# Fitting a minibinder to the strands and loops of an MmpS protein

How do you grip a surface that mixes greasy side chains, charges and exposed backbone? The MmpS family transport accessory protein of *Mycolicibacterium goodii* presents all of these, with strands bearing hydrophobic and charged residues beside a glycine-rich loop. A partner has to cover the nonpolar parts while satisfying the polar groups it buries.

All structures and binding effects here come from computer prediction, not from bench experiments.

Target sequence: MVAYKLYANRDWTVTFEVTGTGTSATIRYWAAEDGGNIFRDDSAALPWAREITLSGSQNAFVLDAFPATEDDTVTCSATVNGQVIVTKTASPGKQVVCLGVNPDARK

Starting 86-residue minibinder: VNDSLEYLIVVYVQDKDGDLEVEEVTLKNNESVRLEVELSGLDITIEVEIKDGIATATVTTSKGTLTKTAVLDPDNDEIGFPFFLN

Folding the sequences together gives this model.
């Protein structure tokens, strides 16, 4: 019997937030392995927050948002284990993207 | 896979300094595209192919090549690929 040292990342949780000057935004995010299907909400109410549980094999996250109007701004952020991994604010009318990795992932 | 269905493929490339390139392409099954872009002075080749219902994204720089795949779902026509450069 060969004992395997299985070294895999545990399931982990990311908290996504999107805020902005408008009342809604188009929000995309994904929770898959390597490449994966984007979840989209074309009219998400702001402020928006979602807690996503990812498997240990899902080492990266993407959250992006588009403001509803050319005059509105959006800010995205992602938090893991109480630590803000990324926060960004886009120029008016522009997409914002928060992209990051599991801070506890093995390299 | 429906050969007439168009898939939006979004490729996200982030460098070590946090600068980001986002490229969006629309492809049908058995199509491919090659894009050459620049991120913070680094030349990047992005290649996206759909073959037999599998999307493959490849990012090539002077430091090497990274490849990621996803199995397409006809019920979801948007796919994202994140790449992190050293």
């Amino acid at each position: 019997m060969v004992a395997y040292k299985l070294y895999a990342n545990r399931d982990w949780t990311v908290t996504f937030e999107v805020t902005g000057t408008g009342t809604s935004a188009t929000i995309r995010y994904w929770a898959a392995e390597d490449g994966g299907n984007i979840f989209r909400d074309d009219s998400a109410a702001l402020p928006w927050a979602r807690e996503i549980t990812l498997s240990g094999s899902q080492n990266a996250f993407v959250l992006d948002a588009f403001p509803a109007t050319e005059d509105d701004t959006v800010t995205c952020s992602a938090t893991v284990n109480g630590q803000v991994i990324v926060t960004k604010t886009a120029s008016p009318g522009k997409q914002v993207v928060c992209l990051g990795v599991n801070p506890d992932a093995r390299k | 896979v429906n050969d007439s269905l168009e898939y939006l493929i979004v490729v996200y490339v982030q460098d070590k300094d946090g600068d980001l390139e986002v490229e969006e392409v629309t492809l049908k099954n058995n199509e491919s595209v090659r894009l050459e872009v620049e991120l913070s002075g680094l030349d990047i080749t992005i290649e996206v192919e759909i073959k037999d219902g599998i999307a493959t994204a490849t990012v090539t720089t002077s430091k090497g090549t990274l490849t990621k795949t996803a199995v397409l779902d006809p019920d979801n026509d948007e796919i994202g690929f994140p790449f992190f450069l050293n």

Each design mutates the current lead, initially this starting sequence, and replaces it only if predicted to bind better.

## A70→L/G80→S

The binder's A70, in strand 6, rests against target G35, while G80 in strand 7 makes a backbone hydrogen bond with target G36. Against the current lead, predicted binding strongly favors the lead. The variant cannot be placed reliably. Both side chains grow beside the target's loop, so crowding is plausible.

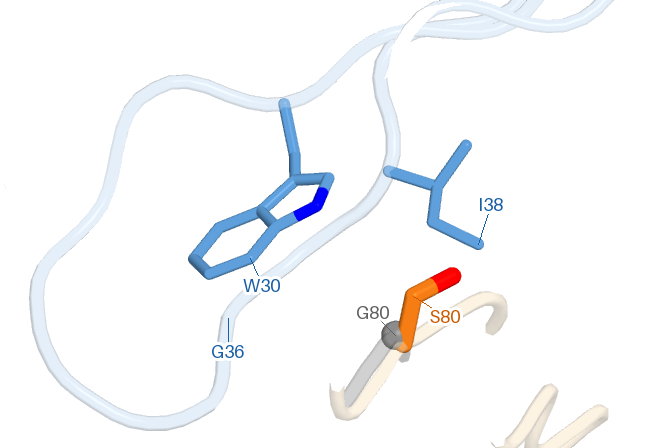
G80→S overlaid on the earlier pose near target W30, G36 and I38, with the old side chain gray, the new one orange and target residues blue. In every panel, a dashed line is a polar contact in that particular model; the text follows the consensus of the predictions, so the two can differ.

## V10→N/E78→K

V10 in binder strand 1 and E78 in strand 7 both touch target I38. E78 also pairs with that residue's backbone and forms a salt bridge with target R40. Predicted affinity turns out much lower, with no dependable pose. Lysine would face a like charge, and asparagine makes a hydrophobic contact polar; either could hurt.

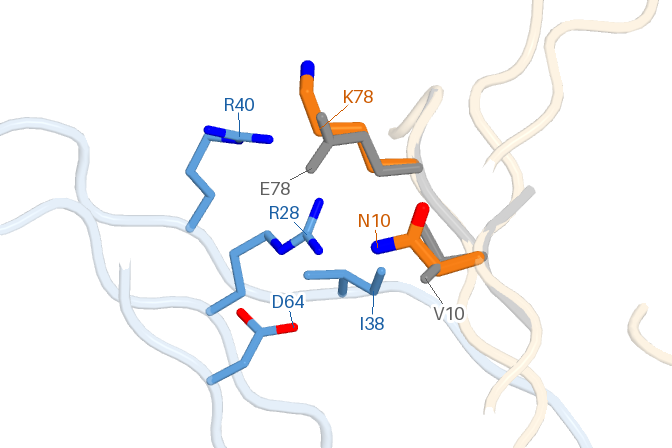
E78→K/V10→N overlaid on the earlier pose near target R28, I38, R40 and D64.

## I79→V/G80→N

These neighbors in binder strand 7 meet target G36, I79 through packing and G80 through its backbone. In silico, affinity declines sharply relative to the current lead, and the binding geometry becomes uncertain. Asparagine may fit poorly where the backbones approach, though the shorter valine could also contribute.

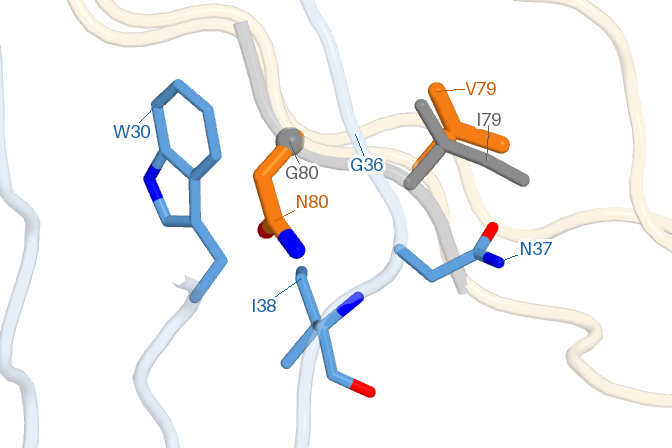
G80→N/I79→V overlaid on the earlier pose near target W30, G36, N37 and I38.

## E24→Q/D73→S

The binder's E24, in strand 2, forms a salt bridge with target R28, while loop residue D73 only grazes target N37. The predicted binding advantage goes to the current lead, and the variant's placement is unclear. Glutamine keeps glutamate's shape without its charge, suggesting that the ion pair matters, but a second acid disappears too.

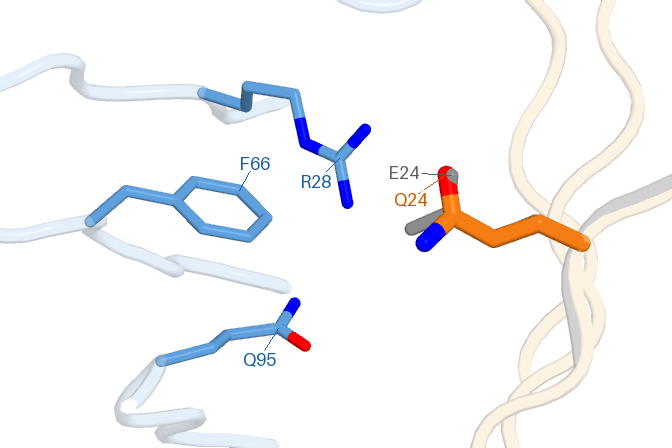
E24→Q overlaid on the earlier pose near target R28, F66 and Q95.

## V10→A/Y12→L

In binder strand 1, V10 touches target I38, and Y12 lies against target V62 and V97 while hydrogen-bonding to D64. Modelled affinity comes out far lower, without a trustworthy pose. Both replacements stay hydrophobic, but they probably cover less surface, and leucine has no hydroxyl to offer the aspartate.

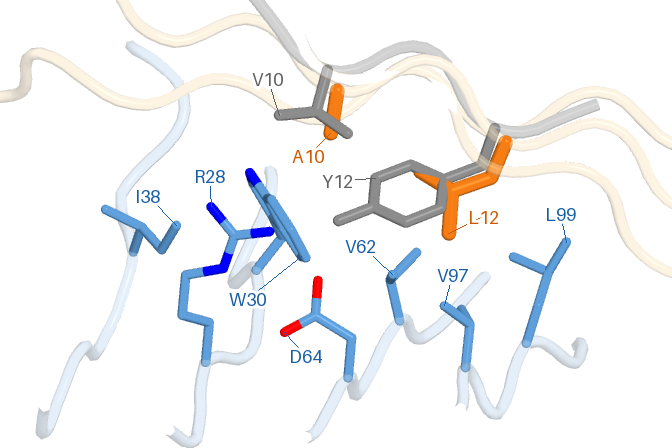
Y12→L/V10→A near target R28, W30, I38, V62, D64, V97 and L99.

## K68→P/E78→L

The binder's K68, in strand 6, leans on target D34, and E78 engages target I38 and R40. Computed affinity falls well below that of the current lead, and no convincing arrangement emerges. Proline lacks a backbone NH and may distort the strand, while leucine cannot form the salt bridge.

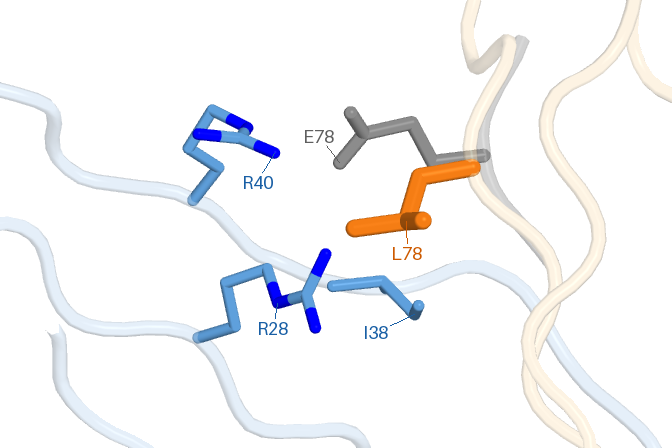
E78→L overlaid on the earlier pose near target R28, I38 and R40.

## Q14→Y/T69→S

Q14 in binder strand 1 contacts target L99, and T69 in strand 6 has a backbone hydrogen bond with target D34. In the predicted comparison, the current lead binds better, and the variant's position is uncertain. Tyrosine may be too bulky, or serine may support the strand less well than branched threonine.

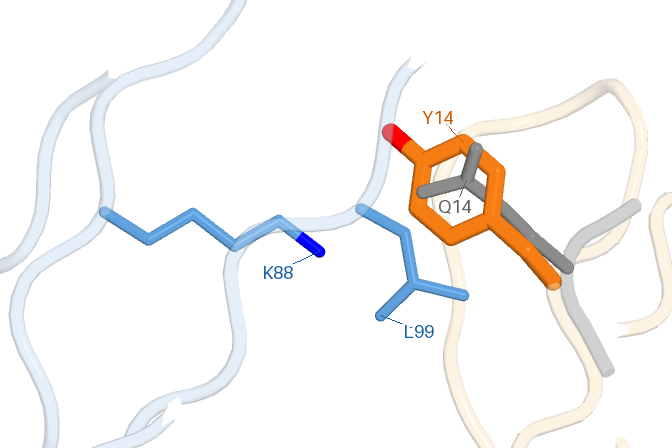
Q14→Y near target K88 and L99.

## N30→G/N76→H

The binder's N30, in strand 3, has no consistent contact with the target, whereas loop residue N76 rests on target N37. Predicted affinity turns out higher, making this design the current lead. H76 still touches N37, and G30 stays off the interface. Histidine's ring might fit better, or glycine might ease the fold, but the contacts at these positions do not explain the gain.

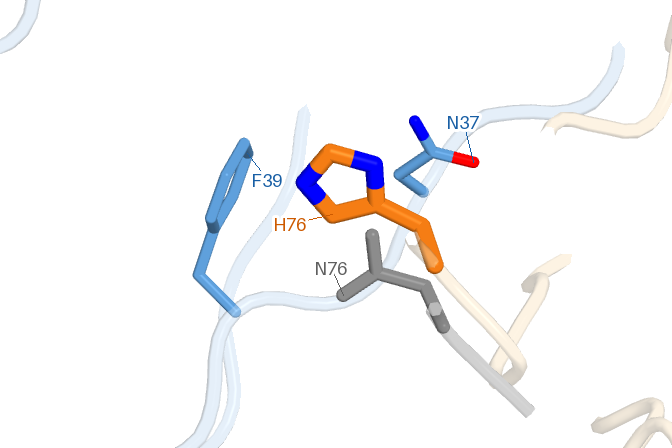
N76→H near target N37 and F39.

## T69→E/G80→A

In the current lead, binder T69 hydrogen-bonds to target D34 and the G35 backbone, while G80 pairs with target G36. In silico, affinity declines, so both mutations are dropped.

A80 keeps the backbone bond and adds contacts with target W30 and I38, so a methyl group can fit here. E69, however, loses steady contact, binder K68 leaves target D34, and binder Y12 leaves target W30. Glutamate may be repelled by D34, or alanine may nudge the partners out of alignment.

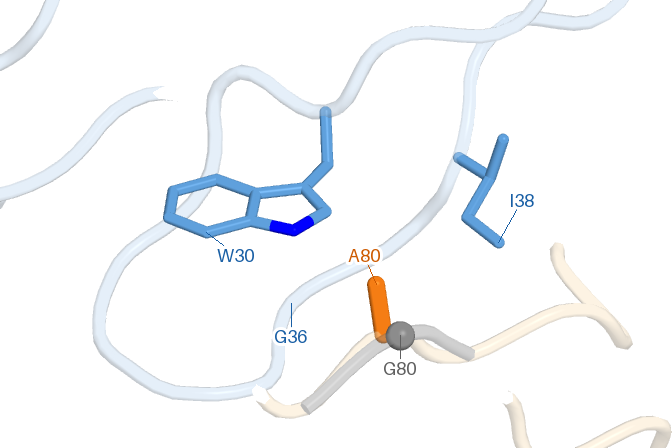
G80→A near target W30, G36 and I38.

## Q14→E/V48→A

The binder's Q14 sits against target L99, while V48 in strand 4 makes no lasting target contact. Against the current lead, the predicted advantage goes to the variant, which takes over. E14 keeps the L99 contact and adds a salt bridge with target K88; A48 remains off the interface. Adding a complementary charge at nearly constant size is the likely benefit, although the mutations are not tested separately.

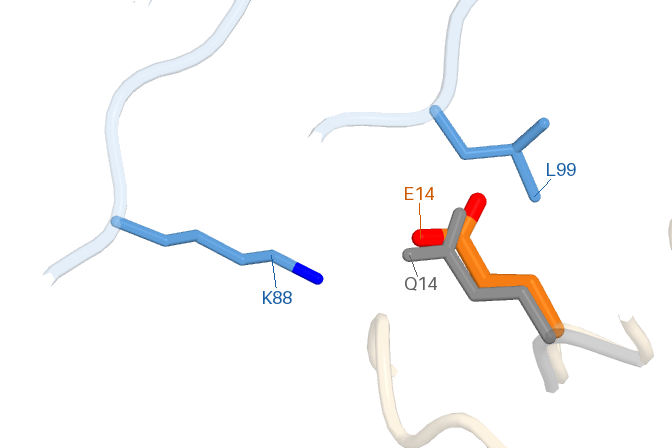
Q14→E near target K88 and L99.

## K68→S/P82→V

Binder K68 contacts target D34, and P82 in strand 7 lies against target W30. Expected affinity is much lower, and the complex has no reliable geometry. Serine gives up lysine's reach and positive charge beside an acid, while branched valine may sit awkwardly against the tryptophan.

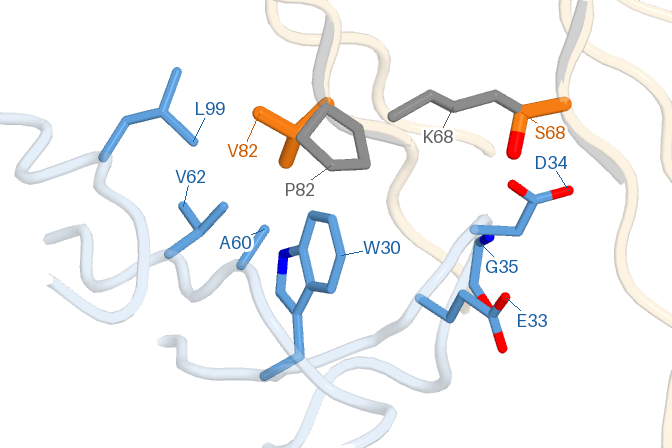
P82→V/K68→S overlaid on the earlier pose near target W30, E33, D34, G35, A60, V62 and L99.

## V22→A/F84→A

V22 in binder strand 2 just brushes target Q95 and V97, while F84 in strand 7 spreads across target A60, L99, G100 and V101. Modelled affinity drops steeply from the current lead's, leaving the pose unresolved. Uncovering the hydrophobic patch beneath F84 seems the larger cost, though trimming V22 may add to it.

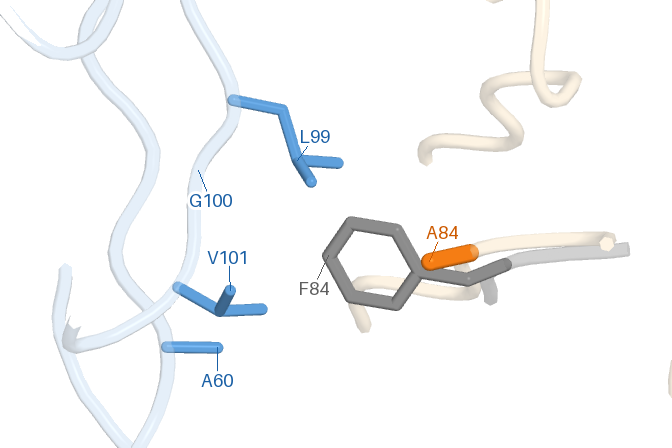
F84→A near target A60, L99, G100 and V101.

## A70→K/F81→G

The binder's A70 and F81 both press against target G35. The prediction favors the current lead's binding by a wide margin and cannot settle the variant's placement. Lysine may crowd the loop, as leucine might have at this position, while glycine removes an aromatic surface and could loosen strand 7.

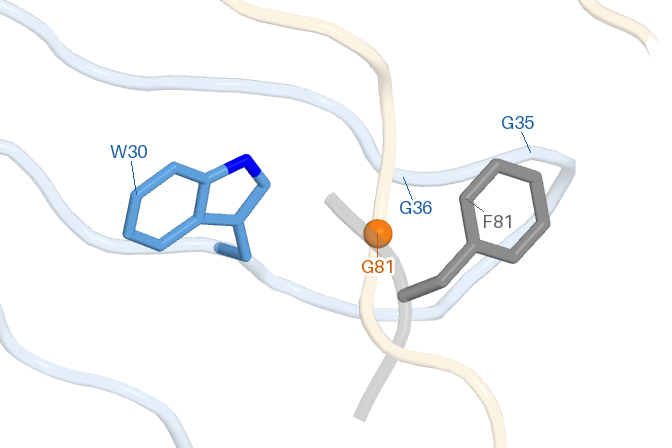
F81→G near target W30, G35 and G36.

## E14→V/E78→M

Binder E14 touches target L99 and pairs with K88, while E78 touches target I38 and pairs with R40. Computed affinity turns out far lower, with no credible pose. Hydrophobic replacements might suit the leucine and isoleucine, but neither can form a salt bridge. Lysine, leucine and methionine at position 78 all accompany large predicted losses, hinting that its negative charge matters.

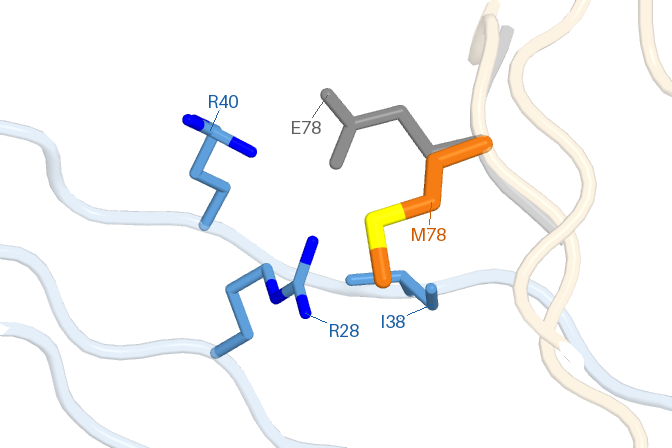
E78→M overlaid on the earlier pose near target R28, I38 and R40.

## Y12→R/K68→M

In the current lead, binder Y12 contacts target W30, V62 and V97 and hydrogen-bonds to D64, while K68 meets target D34. In silico, affinity declines greatly, and the docking is uncertain. Arginine could pair with D64 but, like leucine, probably cannot reproduce tyrosine's fit. Methionine also removes the positive charge beside D34.

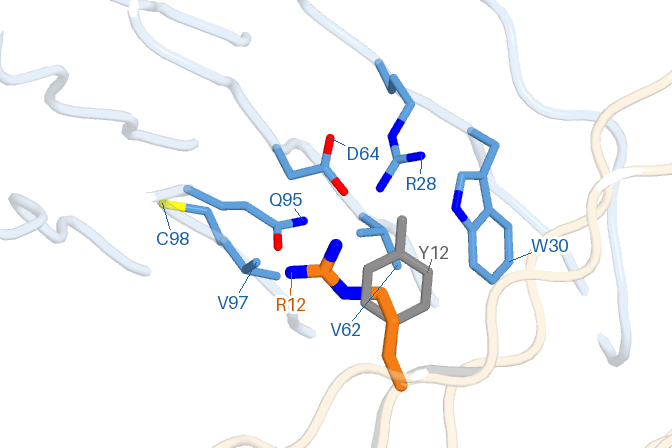
Y12→R overlaid on the earlier pose near target R28, W30, V62, D64, Q95, V97 and C98.

## L20→I/P82→A

L20 in binder strand 2 rests on target V97, and P82 on target W30. Against the current lead, predicted binding strongly favors the variant, and both mutations are kept.

I20 reaches target L99 as well as V97, A82 still touches W30, and binder Y12 gains packing against target D64. Isoleucine's branching suits a strand and may fill the patch better. Alanine frees the backbone from proline's ring without the bulk of the valine tried earlier. Either or both could account for the gain.

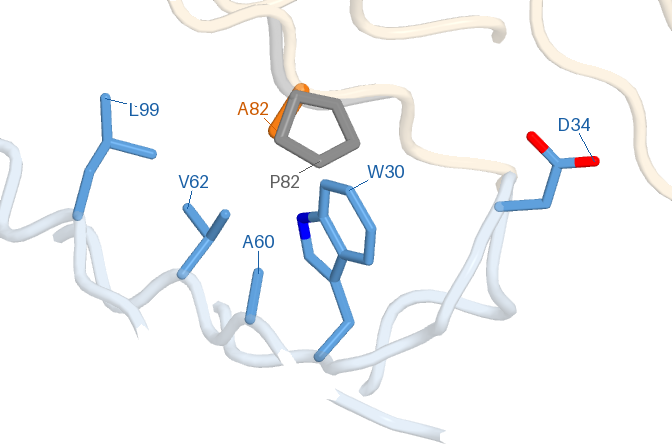
P82→A near target W30, D34, A60, V62 and L99.

## The resulting binder

The best design overall carries Q14→E/L20→I/N30→G/V48→A/N76→H/P82→A. It has a confidently modelled interface and is predicted to bind far better than the start.

Final sequence: VNDSLEYLIVVYVEDKDGDIEVEEVTLKNGESVRLEVELSGLDITIEAEIKDGIATATVTTSKGTLTKTAVLDPDHDEIGFAFFLN

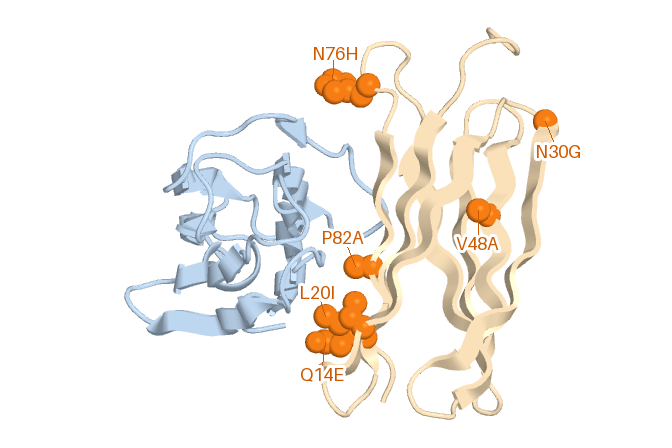
The final complex, with the target pale blue, the binder pale orange and side chains that differ from the start as orange spheres.

## What this target wants

Because every mutation came paired, these preferences are inferences. The predictions favor close hydrophobic cover of the target's strands. Binder Y12 spans target W30, V62, V97 and L99 while hydrogen-bonding to D64, and F84 covers target A60, L99 and V101. Branched V10 and I20 meet target I38 and V97/L99, respectively, and small A82 sits against W30.

Along the target's D34–I38 loop, the predictions favor preserving backbone hydrogen bonds through binder T69, G80 and E78. They also favor keeping positions 70 and 80 small, 81 aromatic and 68 a lysine, with histidine at 76 beside target N37.

Acids are favored at binder positions 24 and 78, opposite target R28 and R40. Glutamate also suits position 14, though its salt bridge with target K88 is absent from the final model, where K88 still hydrogen-bonds to binder G18's backbone.

The predictions argue against removing these charges, replacing the aromatic rings, placing an acid at binder position 69, or adding bulk against the target's glycine-rich loop.